# Side-chain replacements in a minibinder for a Streptomyces histidine kinase

The target is a histidine kinase from Streptomyces, possibly a single domain of it.

Target sequence: MGASRWIYFTDKNTDPQAALDELREQVFEQSWRHREPSLQTLSDLMDSGILEEEGGTHSIIDVDRMIVTADIDAEEDGTVRLVTPQEIIEYFGAAKPTRDDIERAYKTSASDIPPTFRGSGCCAPVYDENGNAAGLVFWGMTGD

Starting binder sequence: NPPIPDDVLEAYINILVGNPGFTAEAILDFFKFFPGFTPEAYERVRAEVLRMVAERDARLRRAAQ

Predicted structure:
Amino acid sequence: MGASRWIYFTDKNTDPQAALDELREQVFEQSWRHREPSLQTLSDLMDSGILEEEGGTHSIIDVDRMIVTADIDAEEDGTVRLVTPQEIIEYFGAAKPTRDDIERAYKTSASDIPPTFRGSGCCAPVYDENGNAAGLVFWGMTGD
Amino acid sequence: NPPIPDDVLEAYINILVGNPGFTAEAILDFFKFFPGFTPEAYERVRAEVLRMVAERDARLRRAAQ
């Protein structure tokens, strides 16, 4: 099937646009840069035509812009939405979800967790076992 | 819906203000949908967001010089 879900964690706990940019560069460096000599930058990949053949990267590279809205229906192609605290409680079962809480819910209940729109993603704060801020999580869906 | 803990609310303020692309208007529009705000609590959040965005934007203007 064409749609796939992805999820990434980072220790960066402010400036979600910078965190998104960094994760995108990390995935490019780890999975794409060395495939061909012409792929020296993320922009090279985006301009190469390779993604048309493969139906996107099926990763965080497929989204590039943080937006702020509480309206789940305002999701747009290429955007990442910071989910509301009410959504966090609904999806992950706690107001301060740990990585384990998030991974468990994503593994077992992914169809109940947005995004509902292919080519978009979501972001939430992550906490450690003591209830302290421990970073951000980004997740999303890429379709063919 | 249960009220949002103050430290979760503060974390959201820091995350949103931490993104230089988010205007104060967009941030405050996001908070309008949070349940459990009294008018007084919302006005405190509004004042804090406006102050923090102004400080952020001033820092960015100096850094661009």

All structures and binding effects described here are computed, and none is measured.

## Step 1

Q: N14, in the binder's first helix, only grazes target T14. What does N14→H do?

A: The prediction is essentially unchanged. H14 has no lasting contact with the target, which suggests that the position contributes little. The starting design remains the parent, the best design so far, on which the next step builds.

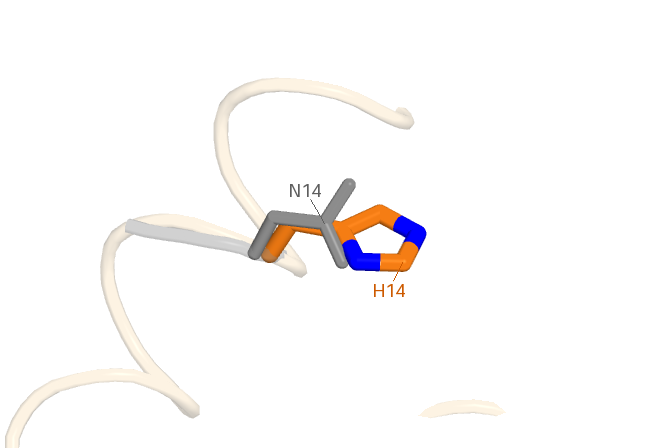
N14→H, with no target residue near enough to draw; close-ups show the old side chain in gray, the new one in orange and target residues in blue. In every panel, a dashed line is a polar contact in that particular model; the description keeps to bonds found in a majority of the models.

## Step 2

Q: Binder V8 rests against target P85 and K96, while F22, in a binder loop, covers target M66, I67 and V68. How do V8→W and F22→R fare together?

A: The pair scores below the parent and is dropped. The complex cannot be modelled reliably, so there are no new contacts to interpret. Extra bulk at position 8 or a charge on a hydrophobic patch could each be responsible.

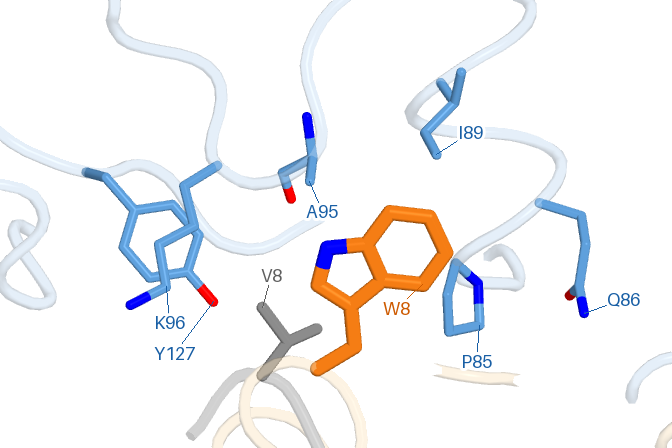
V8→W among target P85, I89, A95 and K96.

## Step 3

Q: In the binder, A11 of the first helix brushes target Y127, and F33 of the second lies against target A70. What follows from A11→V with F33→R?

A: The modelled interface improves greatly, and both replacements carry forward. V11 fits against target P125, Y127 and A133, while R33 keeps the contact with A70. Valine plausibly fills a hydrophobic space, and arginine may suit an exposed edge, but neither replacement is tested alone.

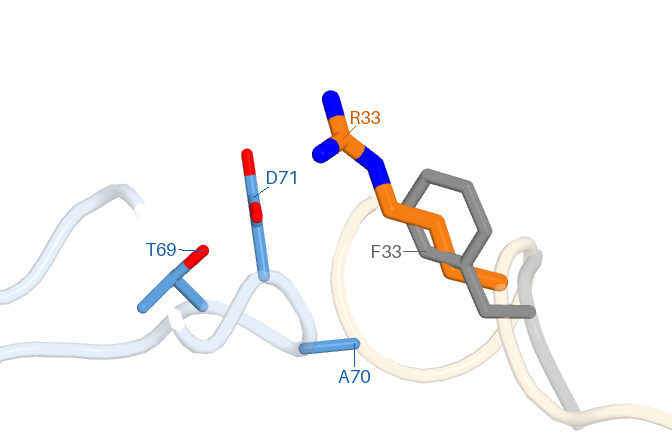
F33→R beside target T69, A70 and D71.

## Step 4

Q: Binder loop residue F34 sits on target T84 and P85. What is the effect of F34→L?

A: This variant is predicted to bind better and becomes the parent. L34 touches the same two residues, so the contacts alone do not explain the gain. A smaller, more flexible hydrophobic side chain may fit there more easily.

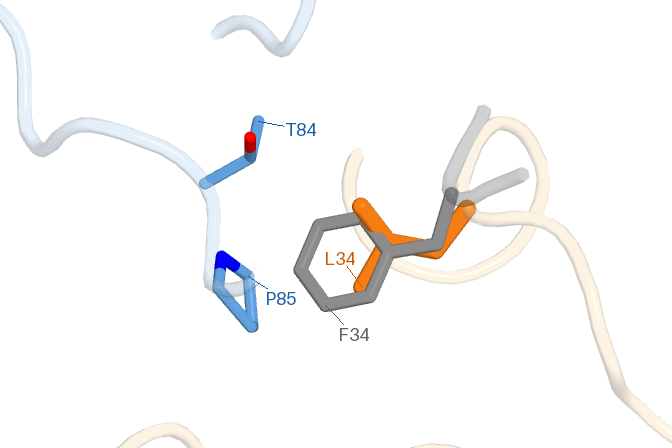
F34→L next to target T84 and P85.

## Step 5

Q: Y12, in the binder's first helix, contacts target L82, V83, T84, P85, I88 and P125, and hydrogen-bonds to the V83 backbone. How does Y12→M compare?

A: It scores about level with the parent, and Y12 stays. M12 lacks the hydrogen bond but still reaches target L82, T84, P85 and P125. That bond appears dispensable in this setting.

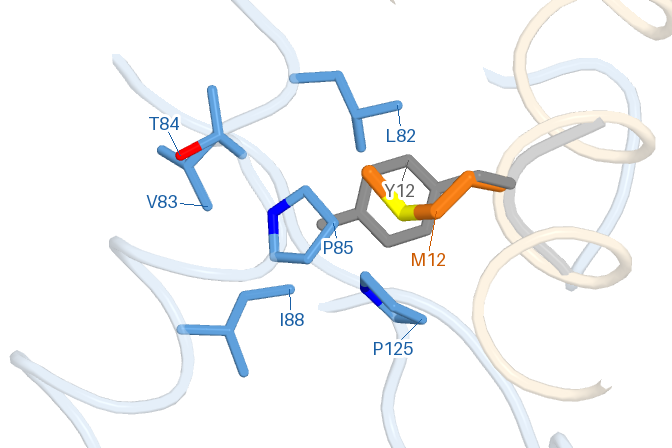
Y12→M with target L82, V83, T84, P85, I88 and P125.

## Step 6

Q: V8, in the binder's first helix, lies against target P85 and K96. What happens with V8→W alone?

A: The modelled interaction gets much weaker, so V8 is retained. W8 keeps both contacts, adds target I89 and A95, and hydrogen-bonds to the A95 backbone, while binder Y12 loses target T84. The large ring may shift the helix from its preferred seat, a reminder that extra contacts need not mean a better fit.

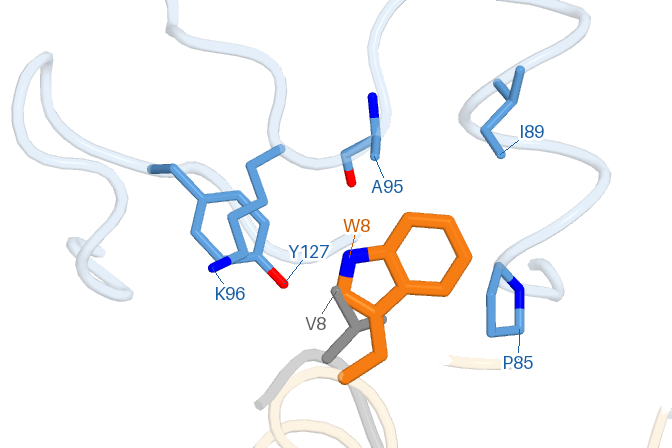
V8→W near target P85, I89, A95, K96 and Y127.

## Step 7

Q: I15, in the binder's first helix, nestles among target P16, L82, P125 and L136, and binder R33 touches target A70. What comes of I15→W with R33→M?

A: The variant comes out behind in the prediction and is set aside. W15 adds target N13, T14 and G135, with a hydrogen bond to the N13 backbone, and M33 stays on A70. However, binder V11 loses target P125 and Y127, and binder Y12 no longer packs against target V83. Crowding by tryptophan seems plausible, though M33 may share the blame.

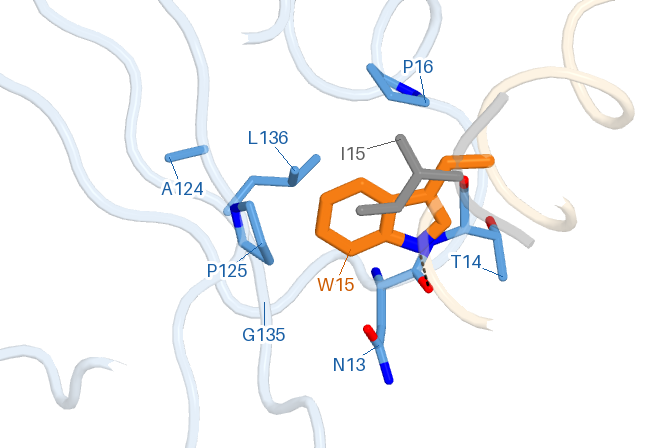
I15→W among target N13, T14, P16, P125, G135 and L136.

## Step 8

Q: D7, early in the binder's first helix, forms a salt bridge with target K96, and binder I15 meets target P16, L82, P125 and L136. How do D7→P and I15→L perform?

A: The modelled interface holds steady, and the parent is kept. L15 preserves the contacts of isoleucine, while P7 scarcely reaches K96. Binder P35 gains a backbone hydrogen bond to target Q86, and binder N19 loses target P16. Either the salt bridge matters little or the changes offset one another.

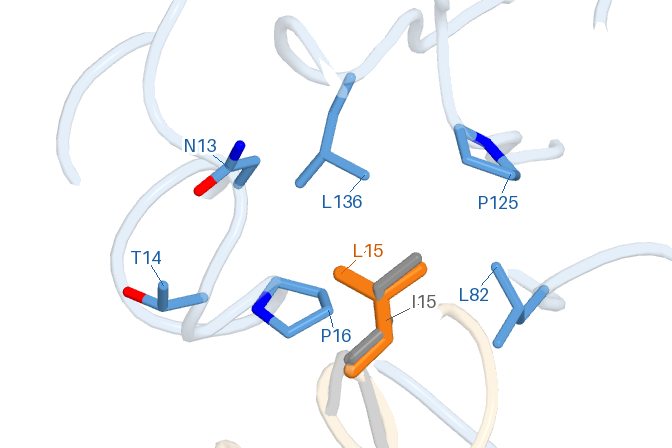
I15→L with target P16, L82, P125 and L136.

## Step 9

Q: Binder Y12 spans target L82 through P85, plus I88 and P125, and hydrogen-bonds to the V83 backbone. What does Y12→V do?

A: Predicted binding hardly moves, and Y12 remains. V12 only skims target L82 and P85. The contacts do not explain why losing so much packing costs so little.

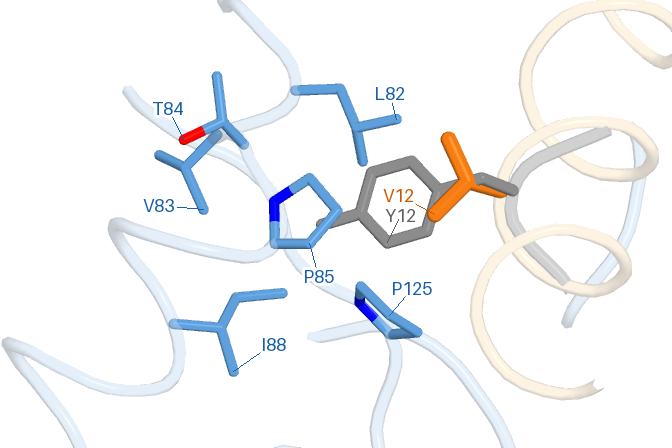
Y12→V facing target L82, V83, P85, I88 and P125.

## Step 10

Q: Binder I15 occupies the hydrophobic patch of target P16, L82, P125 and L136. How does I15→T fare?

A: It roughly ties with the parent in the prediction and is not adopted. T15 holds only P16 and L82, and binder V8 loses target P85. The site apparently tolerates a smaller, partly polar side chain.

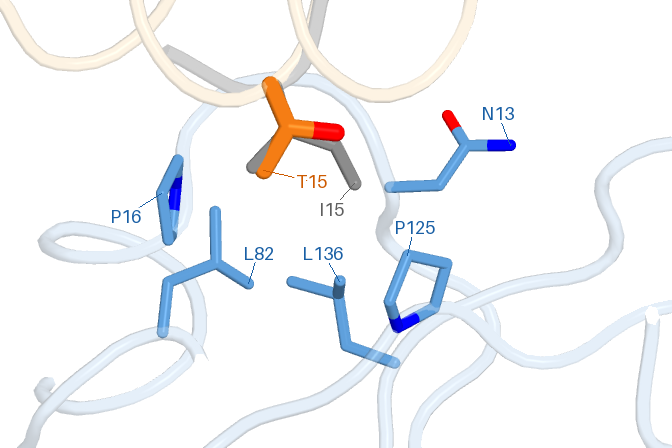
I15→T beside target P16, L82, P125 and L136.

## Step 11

Q: F37, in a binder loop, makes no lasting contact with the target. What is the result of F37→M?

A: The variant scores above the parent and takes its place. M37 makes no lasting contact either, and packing is lost between binder Y12 and target V83, and between binder F30 and target T84. These contacts do not account for the gain, which might arise indirectly from how the loop settles.

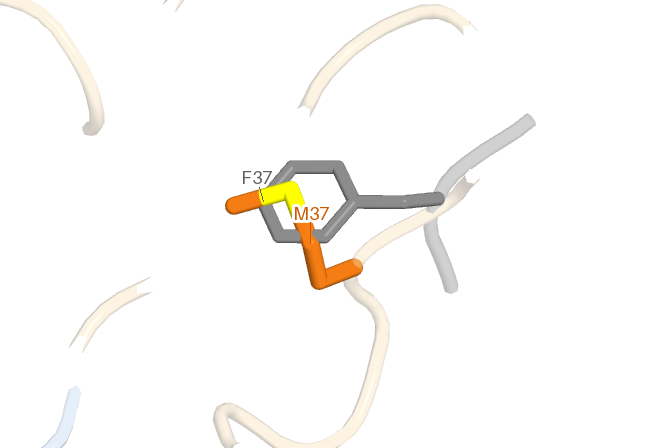
F37→M, with no target residue close enough to be drawn.

## Step 12

Q: Binder loop residue P35 leans on target Q86. What does P35→K change?

A: The modelled interaction is about as strong as before, and P35 stays. K35 makes only glancing contact with Q86, while binder F30 regains target T84. Proline does not seem essential here.

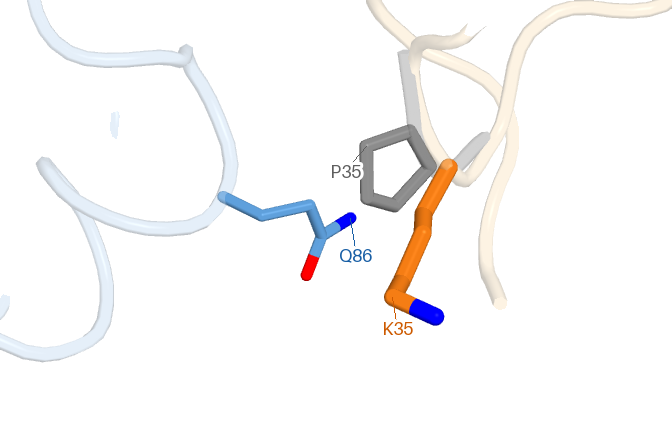
P35→K next to target Q86.

## Step 13

Q: Binder V11 contacts target P125, Y127 and A133. Its neighbour Y12 contacts target L82, P85, I88 and P125 and hydrogen-bonds to the V83 backbone. What happens with V11→W and Y12→S?

A: The modelled interface deteriorates sharply, and neither replacement is kept. W11 retains the partners of valine and adds target N13, S12 just brushes target P85, and binder F30 regains target T84. Since valine is tolerated at position 12 in an earlier parent, lost size alone is an unlikely cause. The polarity of serine, the bulk of tryptophan or both may be responsible.

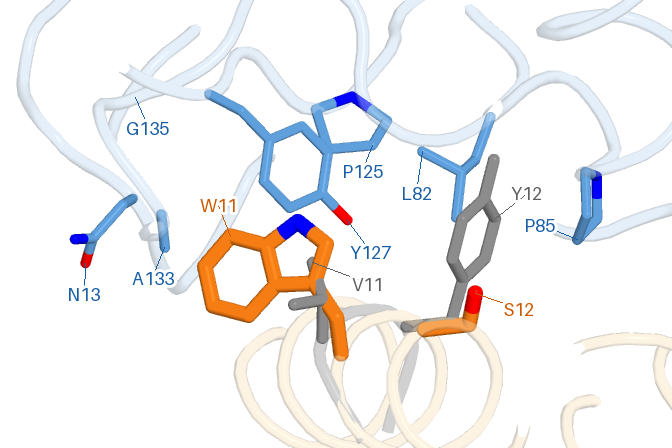
V11→W and Y12→S among target N13, L82, P85, P125, Y127 and A133.

## Step 14

Q: G18, ending the binder's first helix, lightly touches target D15, while M52, in its third helix, has no stable target contact. How do G18→A and M52→R compare with the parent?

A: The prediction shows no real difference, so the parent stands. A18 settles against D15, R52 finds no steady partner, and binder N19 loses target P16. The small gain and loss may cancel.

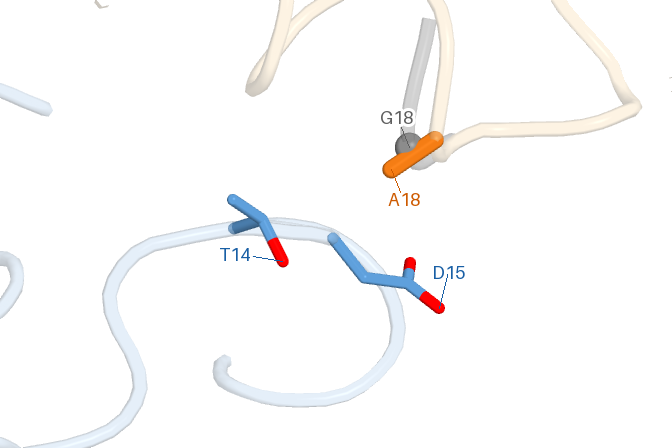
G18→A beside target T14 and D15.

## Step 15

Q: A26, in the binder's second helix, just reaches target V68. What does A26→L bring?

A: The variant scores on a par with the parent and is not carried forward. L26 still only grazes V68, so the longer side chain apparently adds no useful packing.

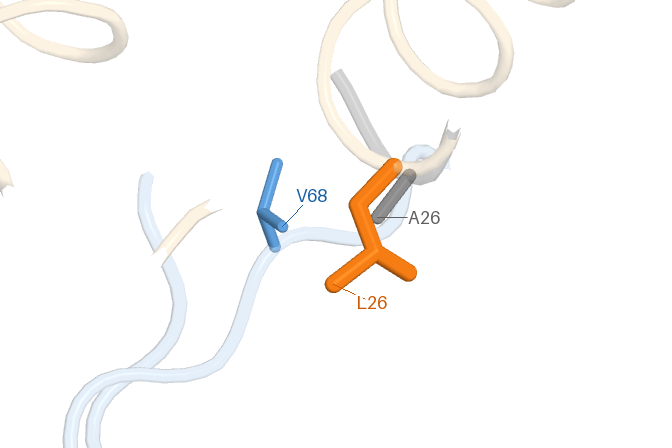
A26→L near target V68.

## Step 16

Q: Binder Y12 lies on target L82, P85, I88 and P125, with its hydrogen bond to the V83 backbone. How does Y12→R fare?

A: It is predicted to bind far worse, and Y12 stays. R12 keeps the hydrogen bond and touches P85 and P125, but gives up L82 and I88. Binder V8 also loses target K96, and binder N19 loses target P16. As methionine and valine are tolerated without that bond, the likely problem is a charge in a hydrophobic site.

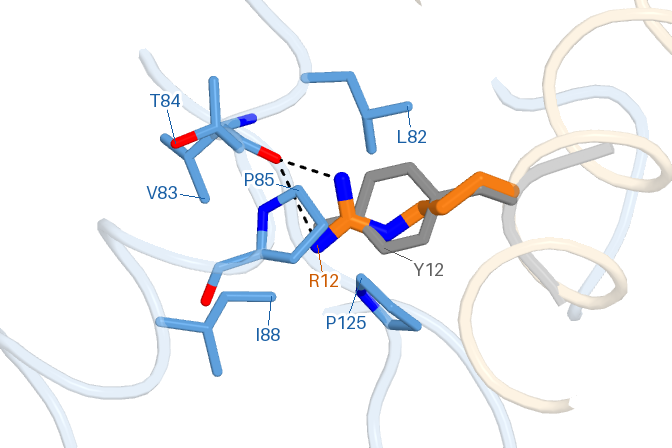
Y12→R with target L82, V83, P85, I88 and P125.

## What this target wants from a binder

The best design is the one from step 11. It carries A11→V, F33→R, F34→L and F37→M, has a confidently modelled interface, and comes out far ahead of the start in the prediction.

Final binder sequence: NPPIPDDVLEVYINILVGNPGFTAEAILDFFKRLPGMTPEAYERVRAEVLRMVAERDARLRRAAQ

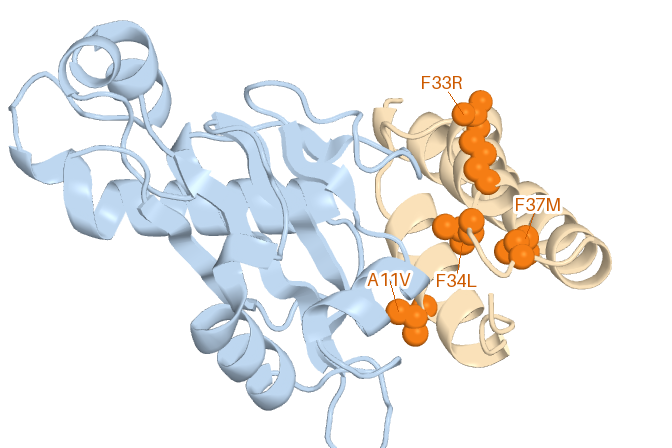
The whole final complex, with the target in pale blue, the binder in pale orange and side chains that differ from the start as orange spheres.

The binder's first helix carries much of the modelled interface: V8, V11, Y12, I15 and L16 cover a largely hydrophobic target surface around L82, P85 and P125. Binder F22 and F30 cover target M66 through A70, and binder L34 meets target T84 and P85.

The predictions favor moderately sized nonpolar side chains on the binder: valine at 8, leucine at 34, and valine at 11, whose gain is shared with arginine at 33. Position 12 accepts tyrosine, methionine or valine, and position 15 accepts isoleucine, threonine or, alongside P7, leucine. Methionine is favored over phenylalanine at 37 despite lacking steady target contact.

The predictions disfavor tryptophan at 8 and arginine at 12 most clearly. Tryptophan at 11 or 15, serine at 12, arginine at 22 and methionine at 33 also warrant caution, though each appears only in a pair.